User: The target is a LytTR family transcriptional regulator from Chitinophagaceae, possibly a single domain: MYKKAFFFRQDRQLKKINLEEIIYLEAKKNYTKLYTANGSYIARISLVEAMKLLPEGKFLRVHRSYAVAADHIDVVKRDGILLASLPVEVPVSRIYYGSFTKQFTILDSADIDTGKKRTINARERRR
The starting design is an antibody Fv: VH: DVQLKQSGPGLVQPSQSLSITCTVSGFSRTDFMVHWVRQSPGKGLEWLGVILNIRNTLYNAAFISRLTISKDNSKSQVFFKMNSLQANDTGIYYCGRGALYDLIDYWGQGTSVTVSS VL: DIQMTQTTSSLSASLGDRVTISCRASQDILGDLNWYQQKPDGTVKLLIYYASNLHSGVPSRFSGSGSGTDYSLTISNLEQEDIATYFCQQYLLDPLTFGGGTKLEIK

Backbone model:
């Protein structure tokens, strides 16, 4: 059986959240706030510990206080991430930028060439 | 310089509907989250709801039966409609941009609404 | 619902004074607290978010502090433009809720 959901305590109840609903996460000391298109929820688990329970590669730590669902990313900027599913910009700290962007496959021919002649990449084309 | 401009009537008769349009400018995006908050003498500031995107709106349970919030991203406009107004609905109605899910960083000028008896 | 209480509904102070406005939550809100300024003309601005962070463009004479259920807004070196009503607001859980406000007047 695949793990597709978490259950966590909120307001004296067990709340079910499907993993694909989670758009981004915010650290609140010993709690993690979960943001979905249907509301925000709070779980008694730190962001560091919550990240250990999430499937590898599905959530990226982008700030000491934030993680984002990779499937919900629209644009990655130096200081923020625009999400596709909500009109928000999640803060990115410079310490985390290099770490999480290393996980991306970037379509840029200059990144794969070592010691060979350069080719025009997508950023340099003009029409 | 982010701005939210509100338009709508200030005087409403009992049992009628209130409609307010909130127009957002100064953003590079046309899609945004907008909260609605009212201020009344009897209850102070009350959060009414938030539209997250055109398919998802969250309402304060006390207002959900008579409140509709919708948006038109092409015009950067959010529409607020509340039905069945009574005297205790008199107050100032604000829209505000959600910078993050729950953070209202810029507010409209307010719409003063009087429900006359 | 989380209730937010500002027991002082109004206060008067002199120019240059240091003023502290208190806000209490009915439960731990984990620092999820904003402060807003409402000018007499009805204009509302965010001052402080996450209990202690100044919003862009807010003068440094404003500061926020607190944790758990008890929070404070402090205005040092009070100026004429600080005549306003100040509201705290929690954002830990829906519905978002506000304090009753503290009206600040200058003698």
């Amino acid at each position: 059986m695949y793990k597709k959901a978490f259950f966590f305590r909120q307001d004296r109840q067990l709340k079910k959240i499907n993993l694909e609903e989670i758009i981004y996460l915010e650290a609140k000391k010993n709690y993690t706030k979960l943001y979905t298109a249907n509301g925000s929820y709070i779980a008694r688990i730190s962001l560091v510990e919550a990240m250990k329970l999430l499937p590898e590669g599905k959530f990226l730590r982008v700030h000491r206080s934030y993680a984002v669902a990779a499937d919900h990313i629209d644009v990655v900027k130096r200081d923020g991430i625009l999400l596709a599913s909500l009109p928000v910009e999640v803060p990115v700290s410079r310490i985390y930028y290099g770490s999480f962007t290393k996980q991306f496959t970037i379509l840029d021919s200059a990144d794969i060439d070592t010691g060979k002649k350069r080719t025009i990449n997508a950023r340099e084309r003009r029409r | 310089d982010v701005q939210l401009k509100q338009s709508g009537p200030g005087l409403v008769q009992p049992s009628q509907s209130l409609s307010i349009t909130c127009t957002v400018s100064g953003f590079s995006r046309t899609d945004f989250m907008v909260h609605w908050v009212r201020q009344s003498p009897g209850k102070g500031l009350e959060w009414l709801g938030v539209i997250l995107n055109i398919r998802n709106t969250l309402y304060n349970a006390a207002f959900i039966s008579r409140l509709t919030i919708s948006k038109d991203n092409s015009k950067s406009q959010v529409f607020f409609k509340m039905n069945s107004l009574q005297a205790n609905d008199t107050g100032i109605y604000y829209c505000g941009r959600g910078a993050l899910y729950d953070l209202i960083d810029y507010w409209g000028q307010g719409t003063s609404v009087t429900v006359s008896s | 619902d989380i209730q937010m209480t500002q027991t002082t509904s109004s206060l008067s102070a002199s120019l240059g004074d240091r003023v502290t406005i208190s806000c209490r939550a009915s439960q731990d809100i984990l620092g999820d607290l904003n402060w807003y300024q409402q000018k007499p003309d009805g204009t509302v601005k965010l001052l402080i978010y996450y209990a202690s962070n100044l919003h862009s463009g807010v003068p440094s004479r404003f500061s926020g502090s607190g944790s758990g259920t008890d929070y404070s807004l402090t205005i040092s070196n009070l100026e004429q433009e600080d005549i306003a009503t100040y509201f705290c607001q929690q954002y830990l859980l829906d519905p978002l809720t506000f304090g009753g406000g503290t009206k600040l007047e200058i003698k």
How does it sit?

Expert: All structures and outcomes here are computed, not measured. Numbering is sequential along each chain, with H: for heavy, L: for light and no prefix for the target.

The heavy chain covers two target loops. H:Y101 lies against Y35, G39 and L86 and hydrogen-bonds to the backbone of T36 and G39, while H:D31 and H:M33 rest on P87. Nearby, L:D32 forms salt bridges with K28 and K33, and H:D102 also pairs with K33.

User: Does R to G at H:29, with L to F at H:52 and L to A at L:92, cost us any binding?

Expert: Yes, binding is predicted to weaken. H:L52 rests on A37 and L86, L:L92 rests on I42, and H:R29 grazes L82 and P87. The mutant cannot be placed reliably, so crowding by phenylalanine and lost packing at alanine are only possibilities.

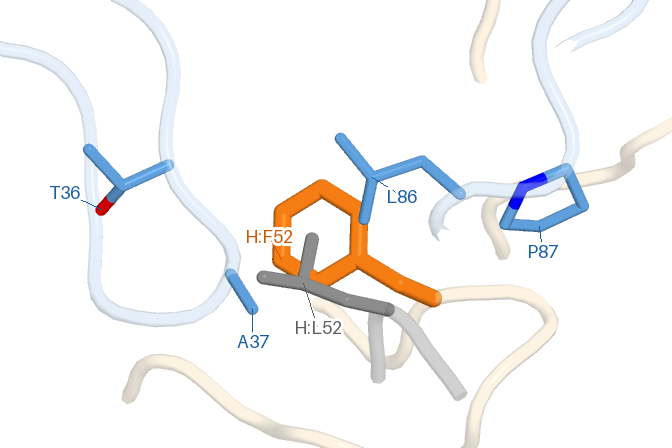
L to F at H:52, overlaid on the earlier pose near A37 and L86, with the old side chain gray, the new orange and target residues blue. These views use one predicted model apiece and draw its polar contacts as dashes; the text goes by what most predictions agree on, which may be fewer bonds.

User: Is the mutant with Y to I at L:91 a stronger binder?

Expert: Yes, it is predicted to be stronger and becomes the running best. Both residues in this CDR-L3 position hydrogen-bond to K33 through their backbone, so the contacts don't explain the gain.

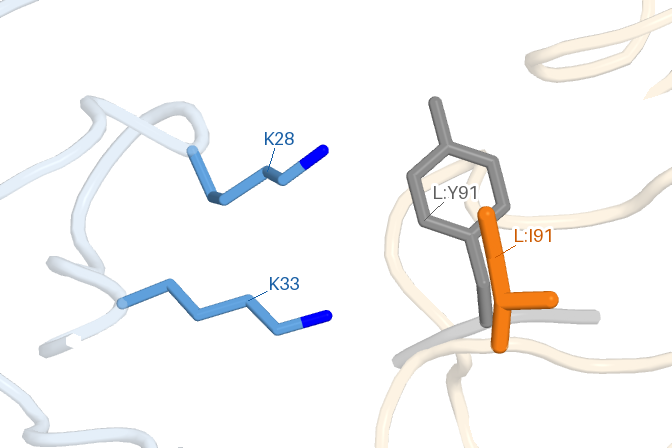
Y to I at L:91, with K28 and K33.

User: Tell me whether L to P at H:58 with Y to W at H:101 binds better or worse than the running best.

Expert: Far worse, by prediction, with no dependable pose. H:L58 normally covers N38 and G39, beside H:Y101. Proline may distort the backbone, and tryptophan is bulkier and lacks tyrosine's hydroxyl, but their effects cannot be separated.

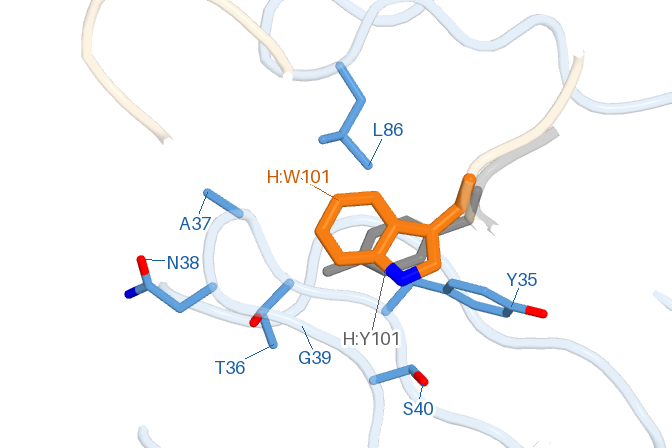
Y to W at H:101, with Y35, T36, G39 and L86.

User: Is combining M to T at H:33, Y to W at H:101 and L to Y at L:92 harmful or helpful?

Expert: Very harmful in the model, and the placement is uncertain. The original residues touch P87 and V88, the loop around G39, and I42, respectively. Tryptophan at H:101 again accompanies a large loss, though never alone.

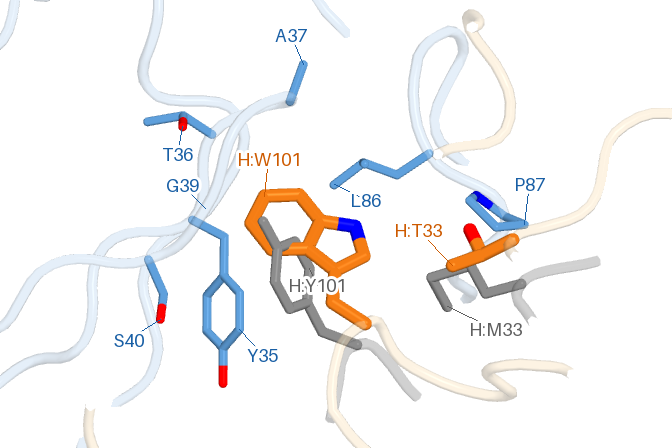
Y to W at H:101 and M to T at H:33, with Y35, G39 and P87.

User: Does N to Q at H:53 with L to Y at L:92 bring about stronger binding?

Expert: No, predicted binding weakens sharply, and no clear pose emerges. H:N53 hydrogen-bonds to the S85 backbone, and the longer glutamine may overshoot it. Tyrosine could also fit poorly beside I42.

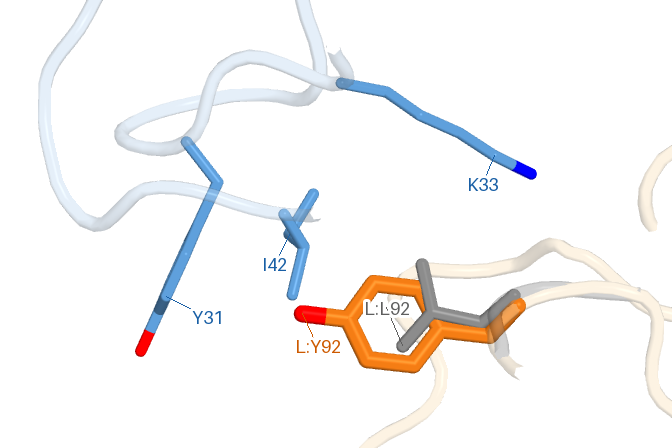
L to Y at L:92, overlaid on the earlier pose near K33 and I42.

User: Does D to N at L:32 cost us anything?

Expert: Yes, a large loss is predicted, leaving the pose unresolved. Asparagine keeps the size of this CDR-L1 aspartate but cannot form its salt bridges with K28 and K33, which suggests the charge matters.

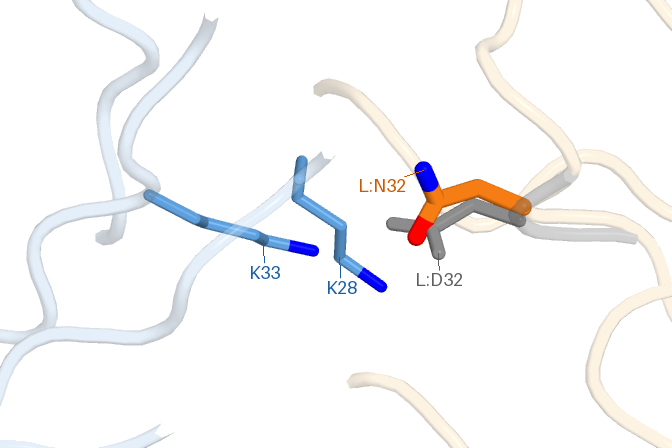
D to N at L:32, overlaid on the earlier pose near K28 and K33.

User: Is the mutant with I to E at H:54 and D to N at H:102 a stronger binder?

Expert: Yes, it is computed to be stronger, and both substitutions join the running best. Neither residue at H:54 makes a lasting contact. H:102 trades its K33 salt bridge for a faint touch on K33 and S40. That bridge seems dispensable, though the gain is unexplained.

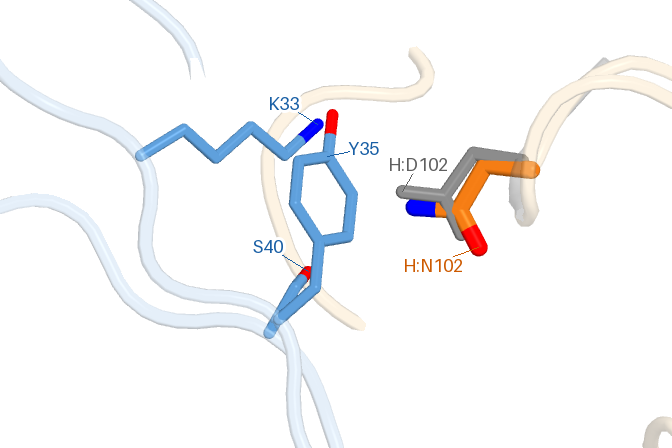
D to N at H:102, with K33, Y35 and S40.

User: Tell me whether R to N at H:29, Y to F at H:101 and L to Y at L:30 together bind better or worse.

Expert: Worse, the prediction says. Phenylalanine keeps none of H:Y101's steady contacts, perhaps because the missing hydroxyl anchors the ring. H:29 and H:D31 also leave P87. L:Y30 retains leucine's contacts with K28, Y31 and I42, and L:L93 gains one with Y41.

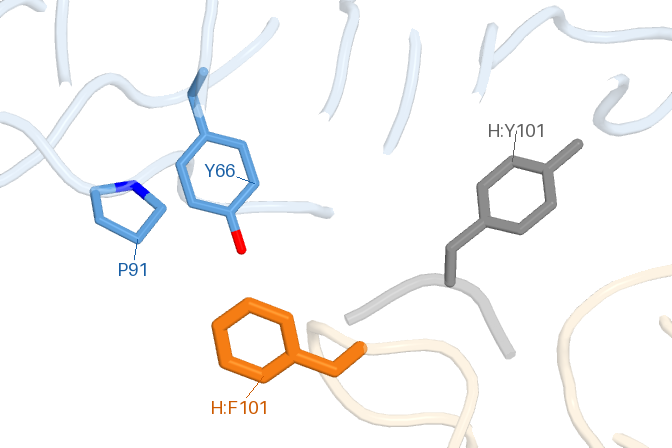
Y to F at H:101, with the old binder overlaid on the new pose near Y66 and P91.

User: Is L to W at L:30 harmful or helpful?

Expert: Harmful, as modelled. Tryptophan touches K28, Y31 and I42 just as leucine does, so the contacts give no reason. A large ring may fit less comfortably.

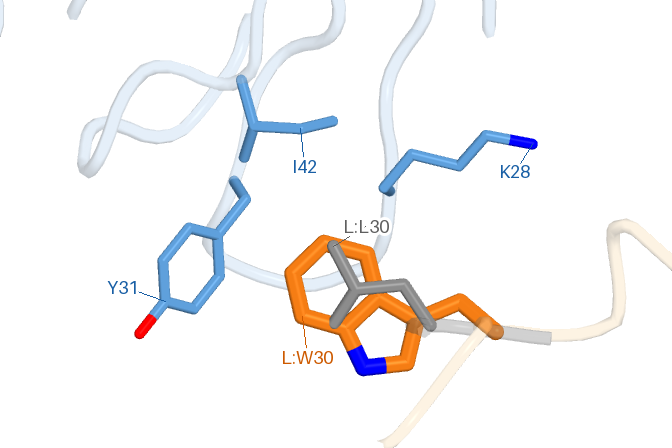
L to W at L:30, with K28, Y31 and I42.

User: Does M to I at H:33 with G to D at L:31 bring about stronger binding?

Expert: Yes, stronger binding is predicted, making this the running best. Where glycine has no steady contact, L:D31 forms a salt bridge with K29, and L:D32 gains packing against K28. H:I33 keeps P87 but loses V88. Another acid plausibly suits these lysines, although neither substitution is tested alone.

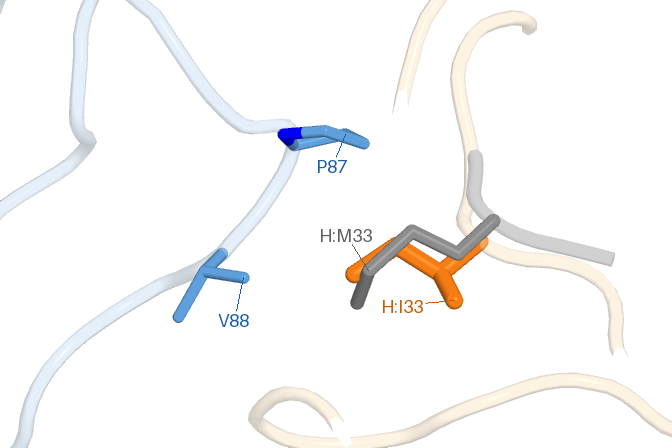
M to I at H:33, with P87 and V88.

User: Does F to N at H:32 with L to M at L:30 cost us any binding?

Expert: No, predicted binding holds, and the running best stays. H:32 only brushes P87 either way. Methionine loses I42 but keeps K28 and Y31, so a flexible nonpolar chain seems tolerable there.

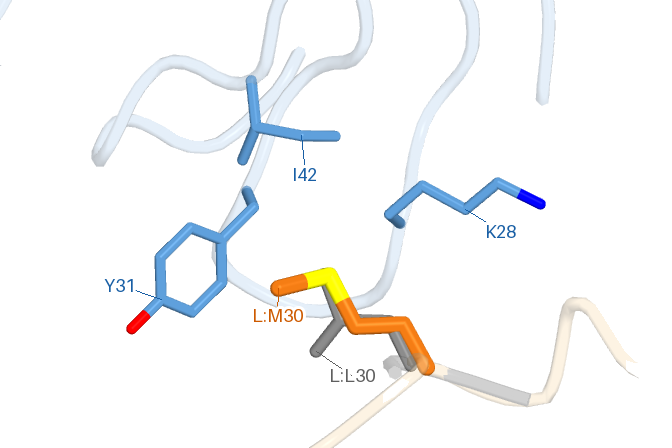
L to M at L:30, with K28, Y31 and I42.

User: Is the mutant with N to Y at H:53 and L to R at L:92 a stronger binder?

Expert: No, it is expected to be much weaker, and its pose is unreliable. Tyrosine may disrupt the bond to S85. L:L92's backbone bonds to K33, so arginine there could bring positive charge unfavorably close to that lysine.

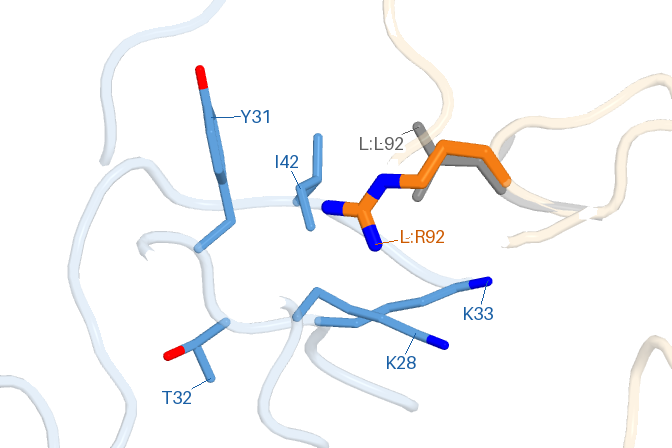
L to R at L:92, overlaid on the earlier pose near K28, K33 and I42.

User: Tell me whether I to T at H:33, N to L at H:53 and Y to K at L:50 together bind better or worse.

Expert: Far worse in the prediction. L:50 goes from grazing E26 and K28 to a salt bridge with E26 and a hydrogen bond to Y66. However, H:L53 touches S85 and L86 without asparagine's hydrogen bond, H:T33 hardly reaches P87, and H:Y101 loses its bond to G39. The new contacts apparently cannot compensate.

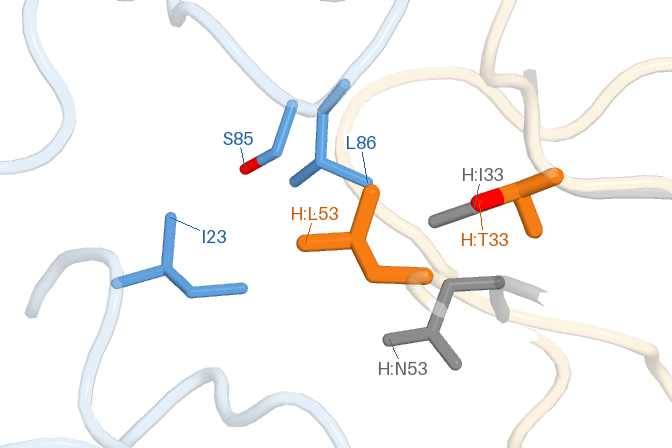
N to L at H:53 and I to T at H:33, with the old binder overlaid on the new pose near S85 and L86.

User: Is combining R to L at H:29, L to H at H:52 and L to I at H:58 harmful or helpful?

Expert: It is predicted to be very harmful. H:H52 adds a hydrogen bond to the A37 backbone, but H:I58 loses G39, and H:29 loosens from P87. H:Y101 also loses both its bonds to the target backbone, a likely contributor.

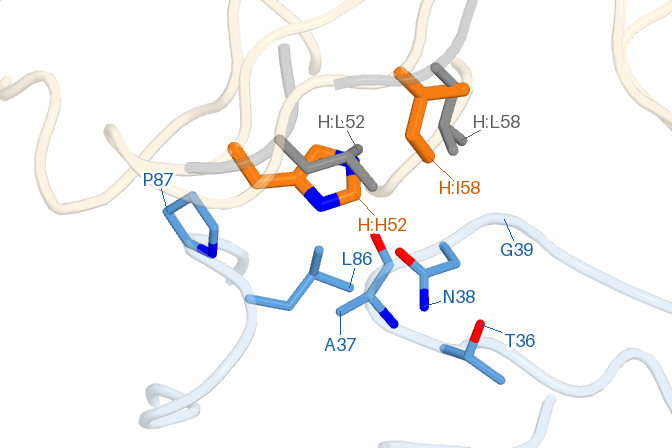
L to H at H:52 and L to I at H:58, with A37, N38, G39 and L86.

User: Does G to A at H:98, with A to Y at H:99 and L to I at H:103, bring about stronger binding?

Expert: Yes, computed binding strengthens, and all three are kept. None of these CDR-H3 positions has a steady contact beforehand, and afterwards only H:Y99 grazes P91. Elsewhere, H:N56 gains a hydrogen bond to N38 and L:Y50 gains one to E26, while H:L52 leaves L86. The effect may be indirect, through loop shape.

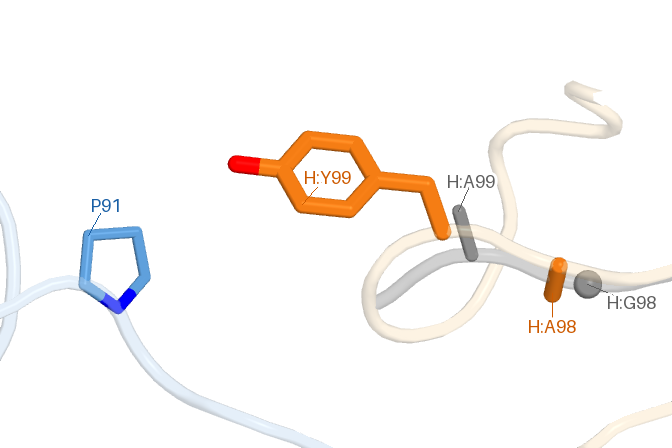
A to Y at H:99 and G to A at H:98, with P91.

User: Which design is best overall?

Expert: That last mutant, predicted to bind far better than the start, with a confidently modelled interface. It carries H:I33, H:E54, H:A98, H:Y99, H:N102, H:I103, L:D31 and L:I91: VH: DVQLKQSGPGLVQPSQSLSITCTVSGFSRTDFIVHWVRQSPGKGLEWLGVILNERNTLYNAAFISRLTISKDNSKSQVFFKMNSLQANDTGIYYCGRAYLYNIIDYWGQGTSVTVSS VL: DIQMTQTTSSLSASLGDRVTISCRASQDILDDLNWYQQKPDGTVKLLIYYASNLHSGVPSRFSGSGSGTDYSLTISNLEQEDIATYFCQQILLDPLTFGGGTKLEIK

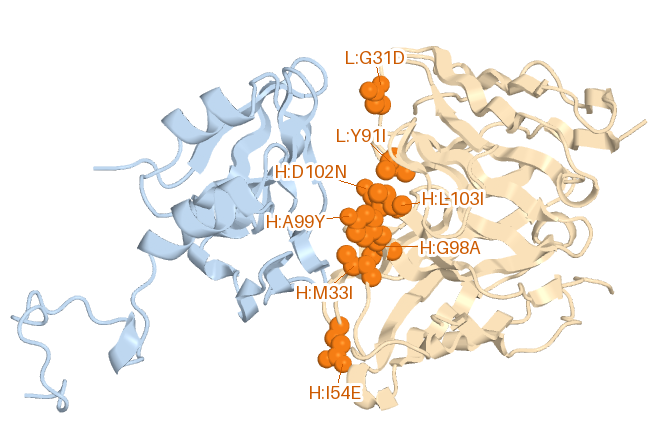
The final complex, with the target pale blue, the binder pale orange and side chains differing from the start as orange spheres.

User: What does this target want from a binder?

Expert: The predictions favor acids at L:31 and L:32, facing K29, K28 and K33, with the clearest evidence for L:32. They favor tyrosine at H:101, bonded to the T36 and G39 backbone, and asparagine at H:53 for S85. Medium-sized nonpolar side chains suit H:33 on P87, H:52 and H:58 along A37 to G39, and L:30 on Y31. Isoleucine at L:91 and leucine at L:92 suit the stretch whose backbone holds K33.

They disfavor neutralizing L:D32 or placing tryptophan at L:30. Replacing H:Y101, H:N53 or L:L92 also looks risky, though those substitutions only appear in combinations. New polar contacts seem a poor trade when H:Y101 loses its hold.